# Learning an Interface One Substitution at a Time: A Minibinder on a DUF6265 Family Protein

The target is a DUF6265 family protein from Flavobacteriaceae, and the sequence shown may be one domain of it.

Target sequence: MRLLIPLLLLNWGLTHAQNTLQLEEGESSPNATLDGVAWIEGSWQGEALGGKVEEIWSPALGGSMMFSFKLVHDGKISFYEFGHIQEKDNTLVLQLKHFNGNLTGWETQKETVDFKLVKLEKDKVYFEGLTMEKLDGDEMQVSVVVGQEGKTKELVFNYRKYY

Starting binder, 71 residues: IIYIALKRPNMLKILAELYKDAMEKADENEGVQETIDMLKFILQLMKDRYEKEGIDFGYDFEELGIDLDDQ

Structure prediction before any mutation:
Amino acid sequence: MRLLIPLLLLNWGLTHAQNTLQLEEGESSPNATLDGVAWIEGSWQGEALGGKVEEIWSPALGGSMMFSFKLVHDGKISFYEFGHIQEKDNTLVLQLKHFNGNLTGWETQKETVDFKLVKLEKDKVYFEGLTMEKLDGDEMQVSVVVGQEGKTKELVFNYRKYY
Amino acid sequence: IIYIALKRPNMLKILAELYKDAMEKADENEGVQETIDMLKFILQLMKDRYEKEGIDFGYDFEELGIDLDDQ
Repeated sequence: MRLLIPLLLLNWGLTHAQNTLQLEEGESSPNATLDGVAWIEGSWQGEALGGKVEEIWSPALGGSMMFSFKLVHDGKISFYEFGHIQEKDNTLVLQLKHFNGNLTGWETQKETVDFKLVKLEKDKVYFEGLTMEKLDGDEMQVSVVVGQEGKTKELVFNYRKYY
Repeated sequence: IIYIALKRPNMLKILAELYKDAMEKADENEGVQETIDMLKFILQLMKDRYEKEGIDFGYDFEELGIDLDDQ
């Protein structure tokens, strides 16, 4: 009986460890519109990496939902992200840039950080290495893969909407 | 935190500050330990990538006051 308990615990970890996806080789992003991610609109707060995080999403306009992100540590801005989910080529792409607290950027003028759409479900959107899932009670979980080549973890942001 | 940002000196400094603060609070609770474990993983990933790819972040981890072997 003791051998069954360790086996069940091992399997439990596998079912919770994979929130993110990647496009397979030769696979294209599925067709989608911003209607499928409209639930992301709003102001969200949480904690991550020992700091306070905030993420604010605009409603769709002009084929784009804009967002801002900040991480606050010790009462000061650590960094910002600004970006959007955009309708392009009958699908969605998430694009962003990083900034210091004084609004000086990390990326060059033409450089963005891009996440192609992998899969869209009713309350869950999968971009490459970045998943956003609507939960009950005005909560959202964002999972971001960190690492490469078999050494990866998922950094999880647990957000709650605030009015 | 994304792949391109892990190449940035700014991100290294930010993560080092978060790591040192979490280590100073290590006697508190399990939530702090999860933060420490994640930050250590990310910082080690950055160090390993520098060594493998020859990327110069402009900092020695020792100069930033972090010791990833301290567990």

Every structure and every outcome below is computed rather than measured, so any of the binding effects described could turn out to be wrong.

## 1. N10M + I14R + F41W

The starting design is the first template, the design each candidate is compared with. Three of its residues change here. Asn10, on the binder's first helix, hydrogen-bonds to target Asn100 and packs against target Trp106. Ile14, one turn further along, sits against Ser78, Phe79 and Trp106 of the target. Phe41, on the second helix, covers Val146, Lys151, Thr152 and Lys153.

Let's talk about N10M + I14R + F41W: it is predicted to hurt binding to the target badly. The modelling finds no placement it can trust, so there are no new contacts to read. Arginine brings a charge to a largely nonpolar spot at position 14, which may contribute, but the three substitutions arrive together and the blame can't be divided. The template stays as it was.

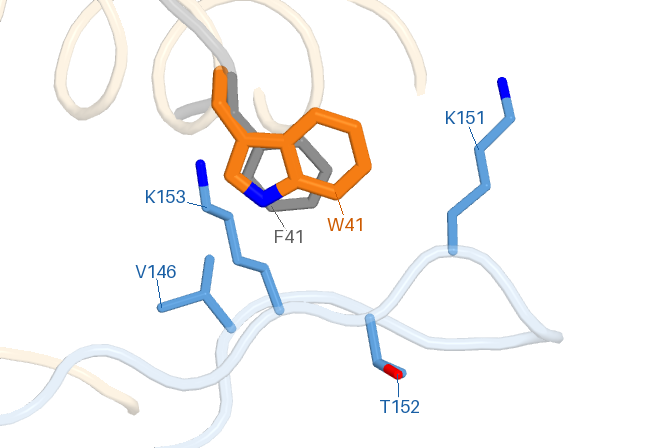
Close-up of F41W, with the old side chain in gray, the new one in orange, and target residues Val146, Lys151, Thr152 and Lys153 in blue. Dashes in these pictures mark polar contacts in a single prediction; the text follows the consensus of the predictions, so the two can differ.

## 2. N10V

Asn10 changes again, this time alone. In the template it offers a hydrogen bond to target Asn100 and packing against target Trp106.

Under N10V, the interface with the target is predicted to become neither stronger nor weaker. Val10 still packs on Trp106 but gives up the hydrogen bond to Asn100, while the binder's Tyr3 gains one to target Gln148. The nonpolar contact with Trp106 may matter more here than the polar one. The template is kept.

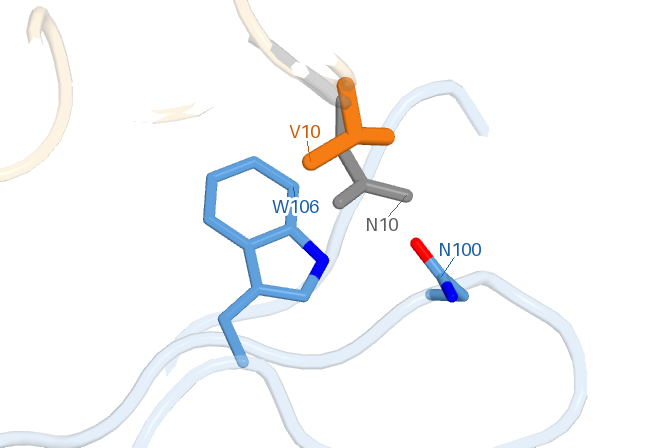
Close-up of N10V beside target residues Asn100 and Trp106.

## 3. I14Y

Ile14 lies on the face of the first helix that meets the target, touching Ser78, Phe79 and Trp106. This substitution swaps its compact, branched side chain for a larger aromatic one carrying a hydroxyl group.

In the I14Y variant, the binder's hold on the target is predicted to be much weaker. Tyr14 keeps its contacts with Ser78 and Trp106 but loses Phe79. The likely reason is size: a bulky ring may not fit where isoleucine did. The single lost contact looks small beside so large a predicted drop, so the contacts tell only part of the story. The template does not change.

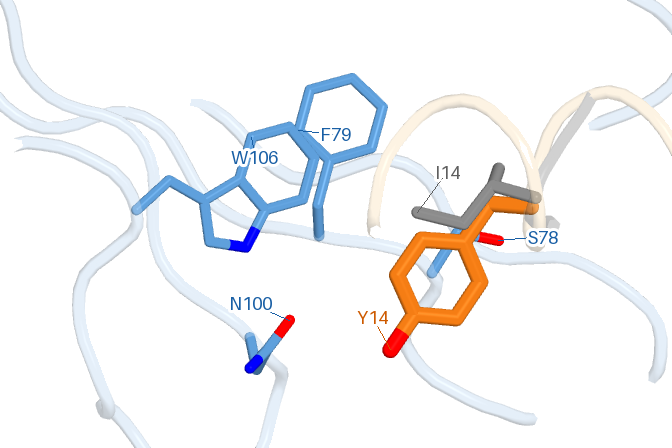
Close-up of I14Y, with target residues Ser78, Phe79, Asn100 and Trp106 drawn.

## 4. I4P

Ile4 belongs to the loop that leads into the first helix, and its side chain rests on target Val113. Proline is also nonpolar, but smaller and more rigid.

Predicted binding strength for the I4P variant seems level with that of the template. Pro4 still packs on Val113, so one nonpolar contact replaces another, which probably explains why so little changes. The candidate is not carried forward.

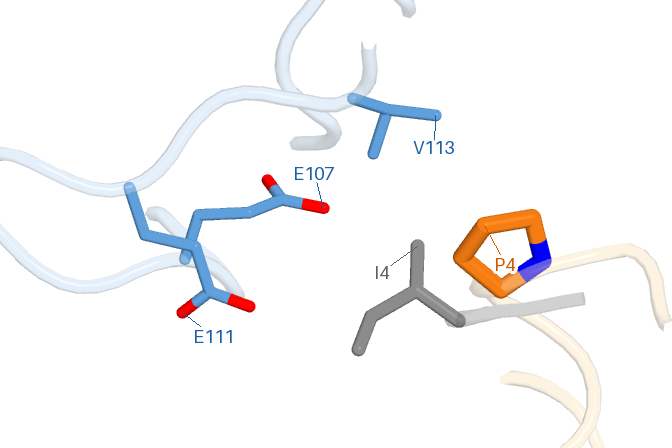
Close-up of I4P near target residues Glu107, Glu111 and Val113.

## 5. L15I

Leu15, on the first helix, sits at the edge of the interface, with only a light contact to target Leu49. Isoleucine has the same number of atoms, arranged differently.

The L15I candidate, modelled in complex with the target, is seemingly no different as a binder. Ile15 makes the same light contact with Leu49. A like-for-like nonpolar swap at a residue that touches so little would be expected to matter little. The template stays.

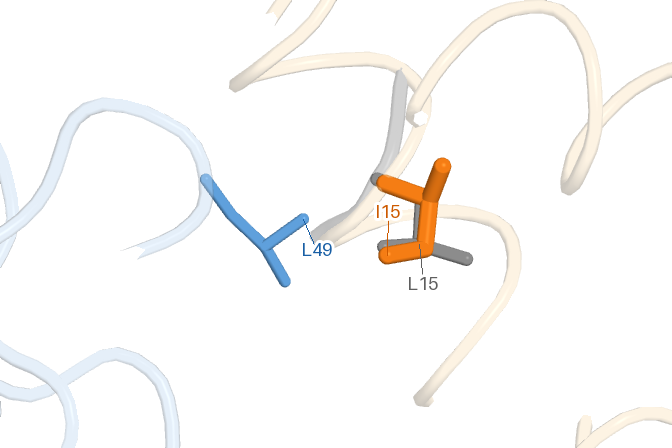
Close-up of L15I beside target residue Leu49.

## 6. I14L

Position 14 returns, with Ile14 still set against Ser78, Phe79 and Trp106 of the target. Leucine matches isoleucine in size and nonpolar character, and differs only in where its side chain branches.

If I14L is tested, it should come out behind the template, according to the prediction. Leu14 keeps Ser78 and Phe79 but loses Trp106. The binder also shifts on the target, and Asn10 loses its hydrogen bond to Asn100. Since size and polarity are unchanged, side-chain shape is the likeliest cause. The template is retained.

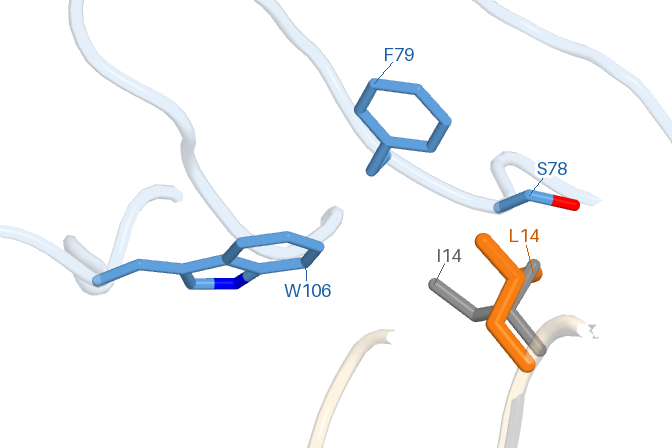
Close-up of I14L with target residues Ser78, Phe79 and Trp106.

## 7. L15I + L18Q + L45G

Leu15 touches target Leu49 lightly. Leu18, a turn further along the first helix, packs on target His73. Leu45, on the second helix, packs on Val146 and Gly147 of the target.

Let's talk about L15I + L18Q + L45G: it is predicted to hurt binding to the target. Ile15 behaves as Leu15 did. Gln18 still packs on His73, and its side chain adds a hydrogen bond to the backbone of Leu49. Gly45 has only a faint contact with Gln148. Elsewhere, Leu6 reaches Gly147, Arg8 reaches Glu107 and Lys25 forms a salt bridge with Asp74, while Asn10 loses its bond to Asn100.

Because L15I alone was level, suspicion falls on the other two substitutions. Glycine has no side chain with which to replace leucine's packing, but its share of the loss can't be separated from that of L18Q. The template is unchanged.

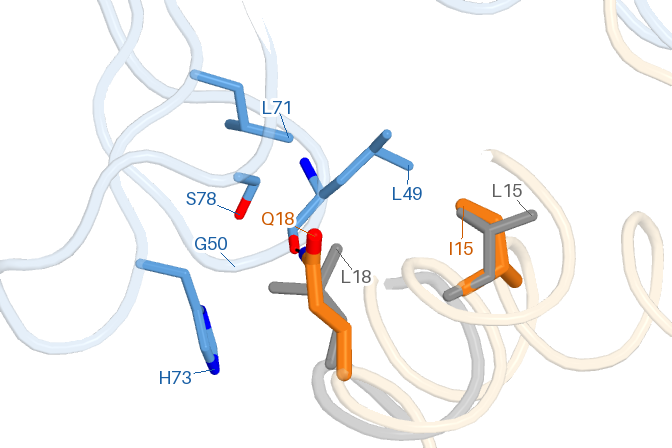
Close-up of L18Q and L15I, with target residues Leu49, Gly50, Leu71, His73 and Ser78.

## 8. I4L

Ile4, in the loop, still packs on target Val113 in the template. Leucine keeps the size and the nonpolar character.

Under I4L, the interface with the target is predicted to become neither stronger nor weaker. Leu4 packs on Val113 just as Ile4 did. With proline also level here, this spot seems to accept nonpolar side chains of more than one shape. The template carries on unaltered.

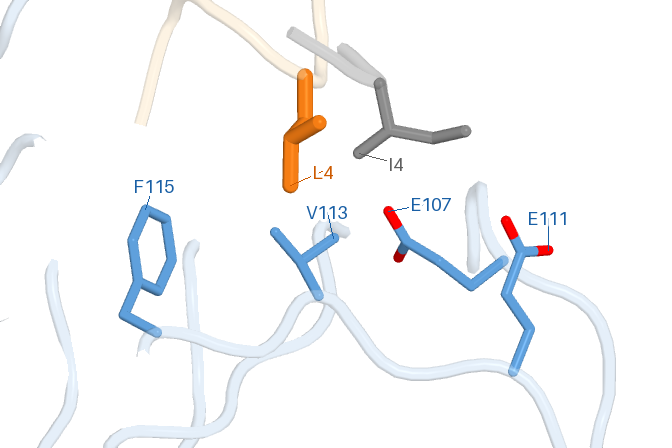
Close-up of I4L near target residues Glu107, Glu111, Val113 and Phe115.

## 9. L15F + F41Y + D48E

Leu15 has its light contact with target Leu49. Phe41 packs on Val146, Lys151, Thr152 and Lys153. Asp48, further along the second helix, lies just within reach of target Lys151.

In the L15F + F41Y + D48E variant, the binder's hold on the target is predicted to be weaker. Phe15 now packs firmly on Leu49. Tyr41 packs on Val146 and Lys153, and its side chain hydrogen-bonds to the backbone of Val146, Lys151 and Thr152. Glu48 has no lasting contact, and Arg8 gains one with Glu107. On paper the contacts mostly improve, so they don't explain the result. The template remains.

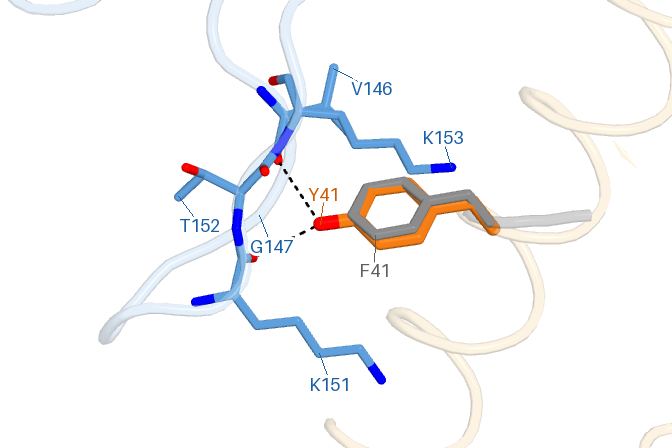
Close-up of F41Y, with target residues Val146, Gly147, Lys151, Thr152 and Lys153.

## 10. E24A + R49Q + E63K

None of these three binder residues has a lasting contact with the target. Glu24 is on the first helix, Arg49 on the second, and Glu63 in a loop.

Predicted binding strength for the E24A + R49Q + E63K variant seems higher than for the template. Gln49 now hydrogen-bonds to target Gln148, while Ala24 and Lys63 still touch nothing. At the start of the chain, Ile1 gains a backbone hydrogen bond to Glu55 and packing on Leu94, and Ile2 packs on Phe69. In exchange, Ile4 leaves Val113 and Phe41 leaves Val146.

Gln49 makes the only direct new contact among the three, but that doesn't prove it is the cause. This candidate becomes the new template.

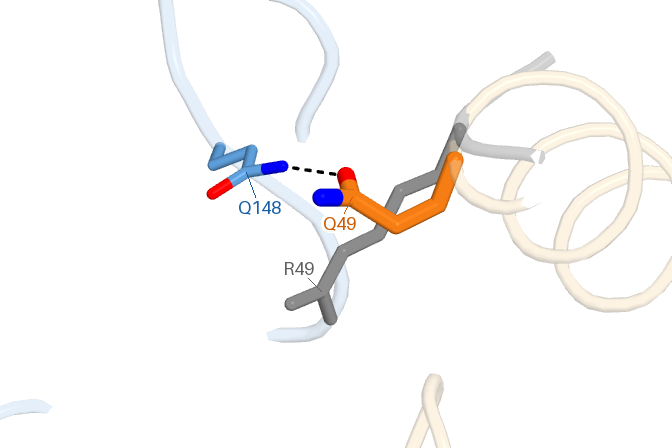
Close-up of R49Q beside target residue Gln148.

## 11. N10S + L39W + Q49K

Asn10 holds target Asn100 and Trp106, Leu39 on the second helix packs on target Leu49, and the recently introduced Gln49 hydrogen-bonds to target Gln148.

The N10S + L39W + Q49K candidate, modelled in complex with the target, is seemingly a much weaker binder. No dependable placement emerges, so the new side chains can't be assigned contacts. Tryptophan is far larger than leucine and may crowd the space near Leu49, though the other two substitutions could be equally responsible. The template stays in place.

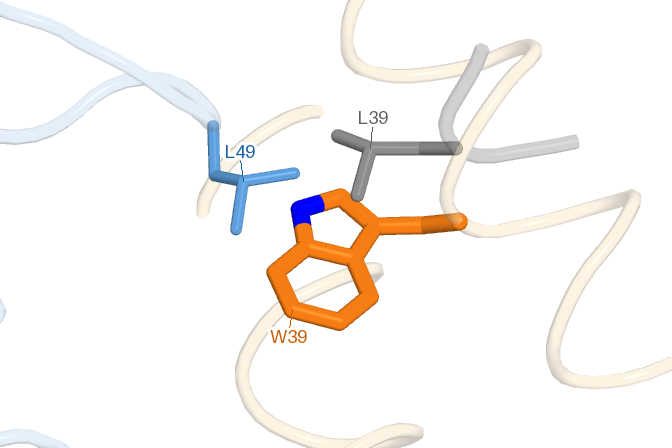
Close-up of L39W beside target residue Leu49.

## 12. F41M

In the current template, Phe41 packs on Lys151, Thr152 and Lys153 of the target. Methionine is nonpolar too, but flexible rather than aromatic.

If F41M is tested, the prediction is that it should come out behind the template. Met41 keeps only Lys153. Around it, Met38 trades Lys153 for Leu49, Ile42 loses Val146, Leu45 loses Gly147, and Leu6 gains Val146. Binder Asp21 also ends up near target Asp74, where two negative charges would repel. Losing the broad aromatic ring probably leaves this patch less well covered. The template is kept.

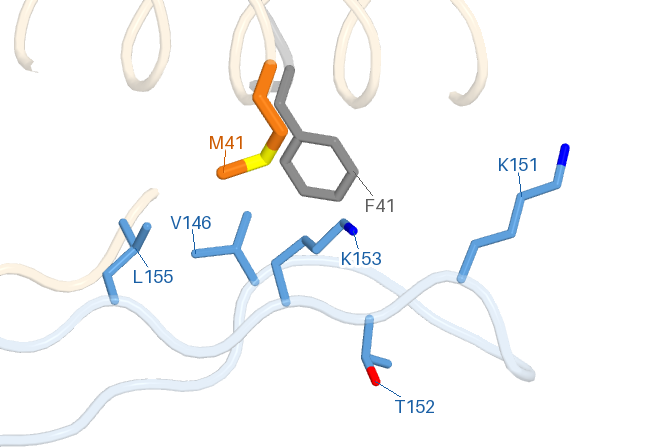
Close-up of F41M, with target residues Val146, Lys151, Thr152, Lys153 and Leu155.

## 13. M38R + F41H + L45F

These three residues line the second helix. Met38 packs on target Lys153 and Leu155, Phe41 on Lys151, Thr152 and Lys153, and Leu45 on Val146, Gly147 and Lys151.

Let's talk about M38R + F41H + L45F: it is predicted to hurt binding to the target severely. Arg38's side chain hydrogen-bonds to the backbone of Val156, but its former packing is gone. His41 only grazes Lys153, and Phe45 loses Lys151. Leu6 gains Val146 and Ile42 gains Leu155, while Asp21 moves close to Asp74. Further off, backbone hydrogen bonds from Ile1 to Glu81 and from Tyr3 to His98 disappear, as does Asn10's bond to Asn100.

Putting a positive arginine near Lys153 may be unfavorable, but no single substitution can be held responsible. The template is not replaced.

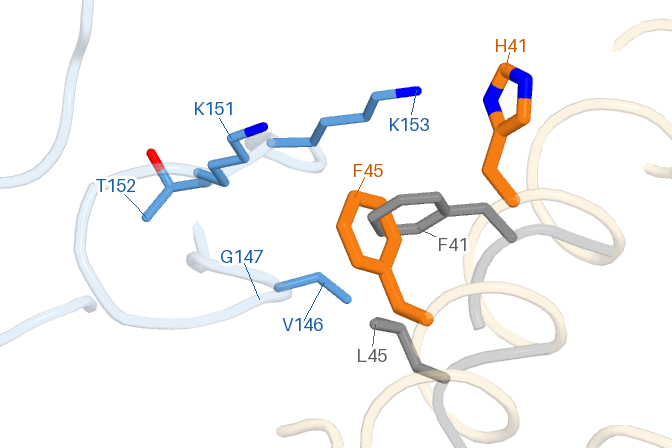
Close-up of L45F and F41H, with target residues Val146, Gly147, Lys151, Thr152 and Lys153.

## 14. Y3R + I4L + I14N

Tyr3, in the loop, makes backbone hydrogen bonds to target Glu81 and His98, and its side chain packs on Leu96, His98, Val113 and Phe115. Ile4 now packs on Val146, and Ile14 on Ser78, Phe79 and Trp106.

Under Y3R + I4L + I14N, the interface with the target is predicted to become far weaker. Arg3 has no lasting contact. Leu4 packs on Val113 instead of Val146, and Asn14's side chain hydrogen-bonds to the backbone of Ser78. Ile1 loses Glu55 and Leu94, Ile2 loses Phe69, Phe41 gains Val146, and Asp21 approaches Asp74.

Since I4L was level in the earlier template, the polar newcomers at positions 3 and 14 are the likelier culprits, both being placed against mostly nonpolar surface. The template stands.

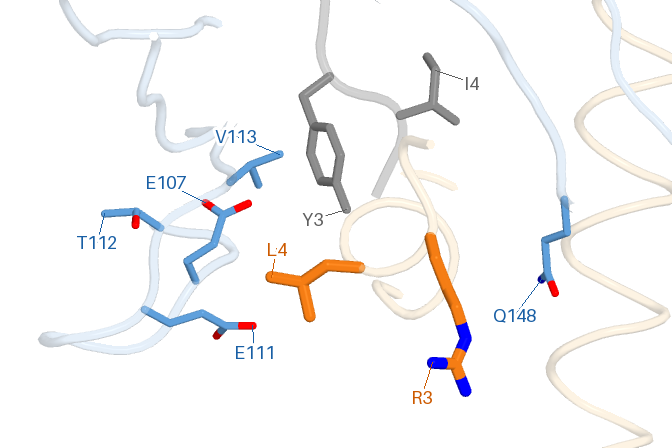
Close-up of Y3R and I4L, with the old binder laid onto the new pose and target residues Glu107, Glu111, Thr112, Val113 and Gln148 drawn.

## 15. A5P

Ala5 sits in the loop before the first helix, with light contacts to His98 and Trp106 of the target. Proline adds a small nonpolar ring and stiffens the chain.

In the A5P variant, the binder's hold on the target is predicted to be stronger. Pro5 packs properly on both His98 and Trp106. Ile1 also gains Leu96 and Ile2 gains Leu155, while Arg8 loses a salt bridge with Glu107 and Leu45 loses Gly147. This substitution stands alone, so the predicted gain belongs to it. Proline's larger nonpolar surface against the two aromatic residues is a plausible reason. The candidate becomes the new template.

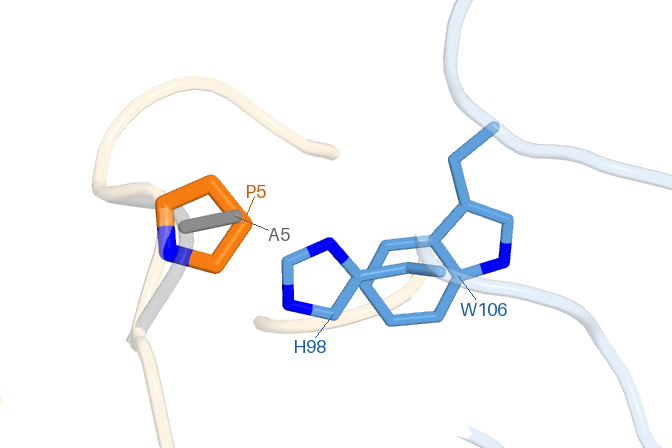
Close-up of A5P beside target residues His98 and Trp106.

## 16. I2M + I14V + D21S

Ile2 packs on Phe69, Leu155 and Phe157 of the target. Ile14 keeps its place against Ser78, Phe79 and Trp106. Asp21 hydrogen-bonds to His73 and packs on it, but lies near the like-charged Asp74.

Predicted binding strength for the I2M + I14V + D21S variant seems level with that of the template. Met2 spreads over Leu49, Phe69, Leu71, Phe79, Leu155 and Phe157, and its backbone hydrogen-bonds to Glu81. Val14 loses Trp106, and Ser21 only brushes His73. Nearby, Ile1 trades Phe67 and Leu94 for Phe115, Arg8 gains Glu107, Met38 gains Leu49 and Leu45 loses Val146.

Methionine's wider nonpolar contact may offset the losses, but the individual effects stay hidden. The template is retained.

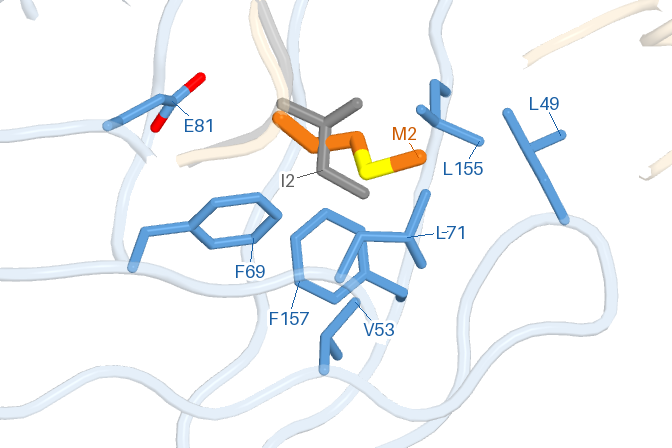
Close-up of I2M, with target residues Leu49, Val53, Phe69, Leu71, Glu81, Leu155 and Phe157.

## 17. I1T + L18P + I42W

Ile1 has a backbone hydrogen bond to target Glu55 and packs on Phe67, Leu94, Leu96 and Leu130. Leu18 packs on Leu49, Leu71 and His73, and Ile42, on the second helix, on Val146.

The I1T + L18P + I42W candidate, modelled in complex with the target, is seemingly a much weaker binder. Thr1 leaves its nonpolar pocket for faint contacts with Glu81, Val144, Val145 and Gly147. Pro18 keeps only His73, whereas Trp42 reaches Leu49, Val146 and Leu155. Phe41 gains Val146 and Lys151. Ile2 loses Leu155, Tyr3 loses His98, and Asp21 loses its hydrogen bond to His73.

Threonine is smaller and more polar than isoleucine, and proline tends to disrupt helices. Either could contribute, and the trial can't separate them. The template is unchanged.

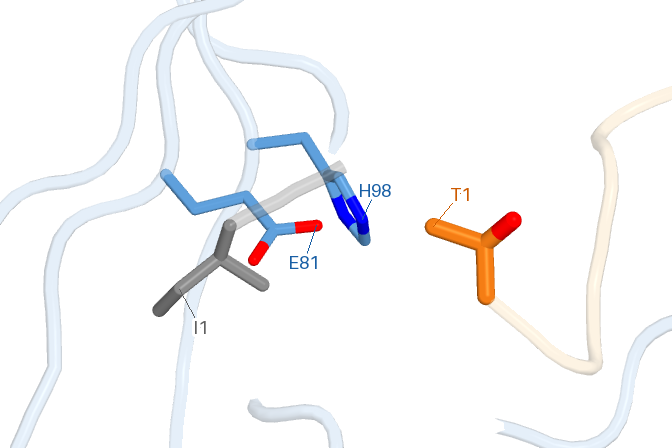
Close-up of I1T, with the old binder laid onto the new pose and target residues Glu81 and His98 drawn.

## 18. I4Y + R8L + K52R

Ile4 packs on target Val146. Arg8, in the loop, packs on Trp106, hydrogen-bonds through its side chain to that residue's backbone, and forms a salt bridge with Glu111. Lys52, late in the second helix, forms a salt bridge with target Glu149.

If I4Y + R8L + K52R is tested, it should come out far behind the template, on the model's expectation. Tyr4 and Arg52 each have only a slight contact with Gln148, and Leu8 has none that lasts. Tyr3 gains Val144 and Phe41 gains Val146 and Lys151, but Ile1 loses Glu55, Phe67 and Leu94.

Leucine carries no charge, so it can't replace arginine's salt bridge with Glu111. That is a likely part of the loss, though not an isolated one. The template holds.

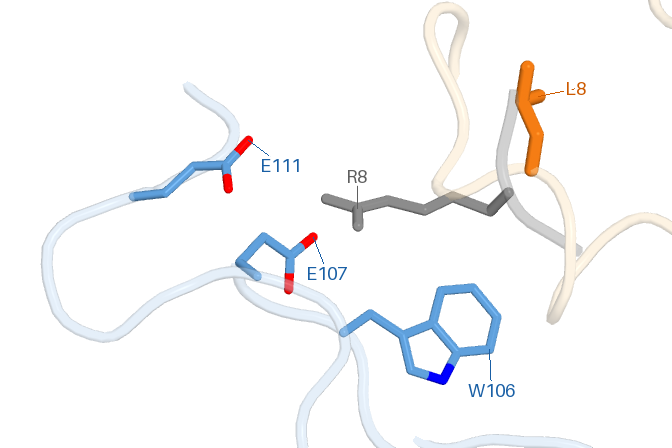
Close-up of R8L, with target residues Trp106, Glu107 and Glu111.

## 19. I14N + L18Q + D21E

All three residues are on the first helix. Ile14 packs on Ser78, Phe79 and Trp106, Leu18 on Leu49, Leu71 and His73, and Asp21 both packs on and hydrogen-bonds to His73, with Asp74 close by.

Let's talk about I14N + L18Q + D21E: it is predicted to hurt binding to the target. Asn14 and Gln18 each hydrogen-bond to Ser78, and Gln18 still packs on His73. Glu21 packs on His73 without the hydrogen bond and remains near Asp74. Polar side chains have replaced two nonpolar ones, and the new hydrogen bonds probably don't repay the lost packing. The template stays as it was.

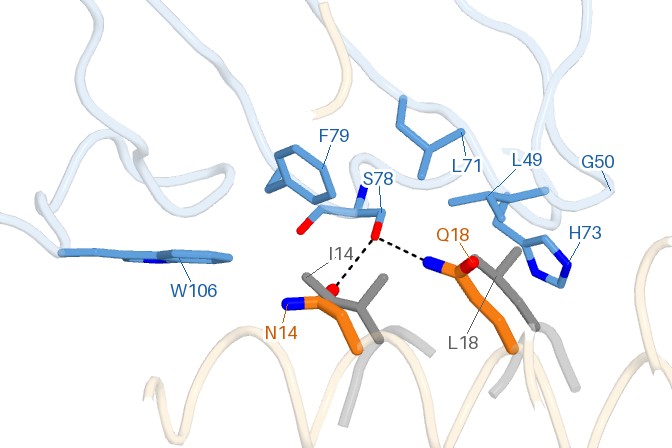
Close-up of L18Q and I14N, with target residues Leu49, Gly50, Leu71, His73, Ser78, Phe79 and Trp106.

## The best design overall

The best design is the template that A5P produced. It differs from the starting binder by E24A + R49Q + E63K + A5P, and is predicted to bind far more strongly than that start.

Final binder: IIYIPLKRPNMLKILAELYKDAMAKADENEGVQETIDMLKFILQLMKDQYEKEGIDFGYDFEKLGIDLDDQ

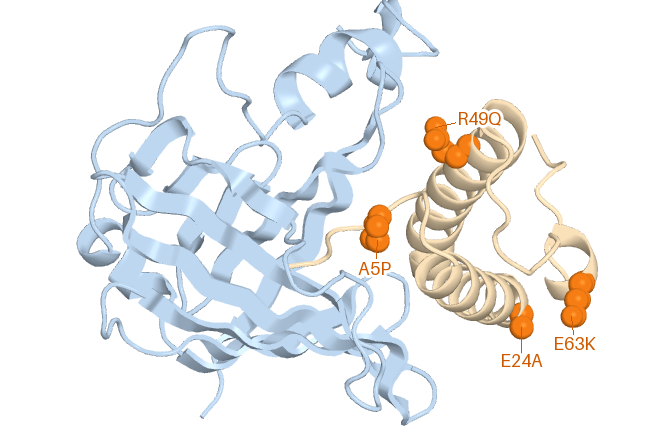
The whole final complex, with the target in pale blue, the binder in pale orange, and the side chains that differ from the start as orange spheres.

## What this target wants from a binder

The predictions favor a nonpolar core with a few well-placed polar contacts around it. Position 14 is the clearest case. Isoleucine suits the site made by Ser78, Phe79 and Trp106, while tyrosine and even leucine alone are predicted to weaken binding. Valine passed only in a group, and the groups containing arginine or asparagine all fell behind.

In the loop, position 5 favors proline against His98 and Trp106. Position 4 accepts isoleucine, leucine or proline. Ile1, Ile2 and Tyr3 cover a broad, mostly nonpolar surface. Methionine at position 2 was tolerated in a group, while threonine at 1 and arginine at 3 appeared only in groups that did much worse.

On the second helix, position 41 favors phenylalanine over the Lys151 to Lys153 stretch. Methionine alone is predicted to be weaker, and tyrosine, histidine and tryptophan came only in losing groups. Nonpolar residues also look sensible at 18, 38, 39 and 45, though no trial isolates them.

Among polar positions, Arg8 pairs with Glu111 and Lys52 with Glu149, and both are worth keeping, with the caution that they were changed only together. Gln49 can reach Gln148 and came with a gain, again in a group. Asn10 is less strict, since valine did as well. At position 21, the nearby Asp74 argues against adding negative charge, but Asp21 also bonds to His73, so the best choice there stays open.

What to avoid, on these predictions, is charge or extra bulk at position 14, and polar replacements that give up nonpolar packing for a hydrogen bond or two.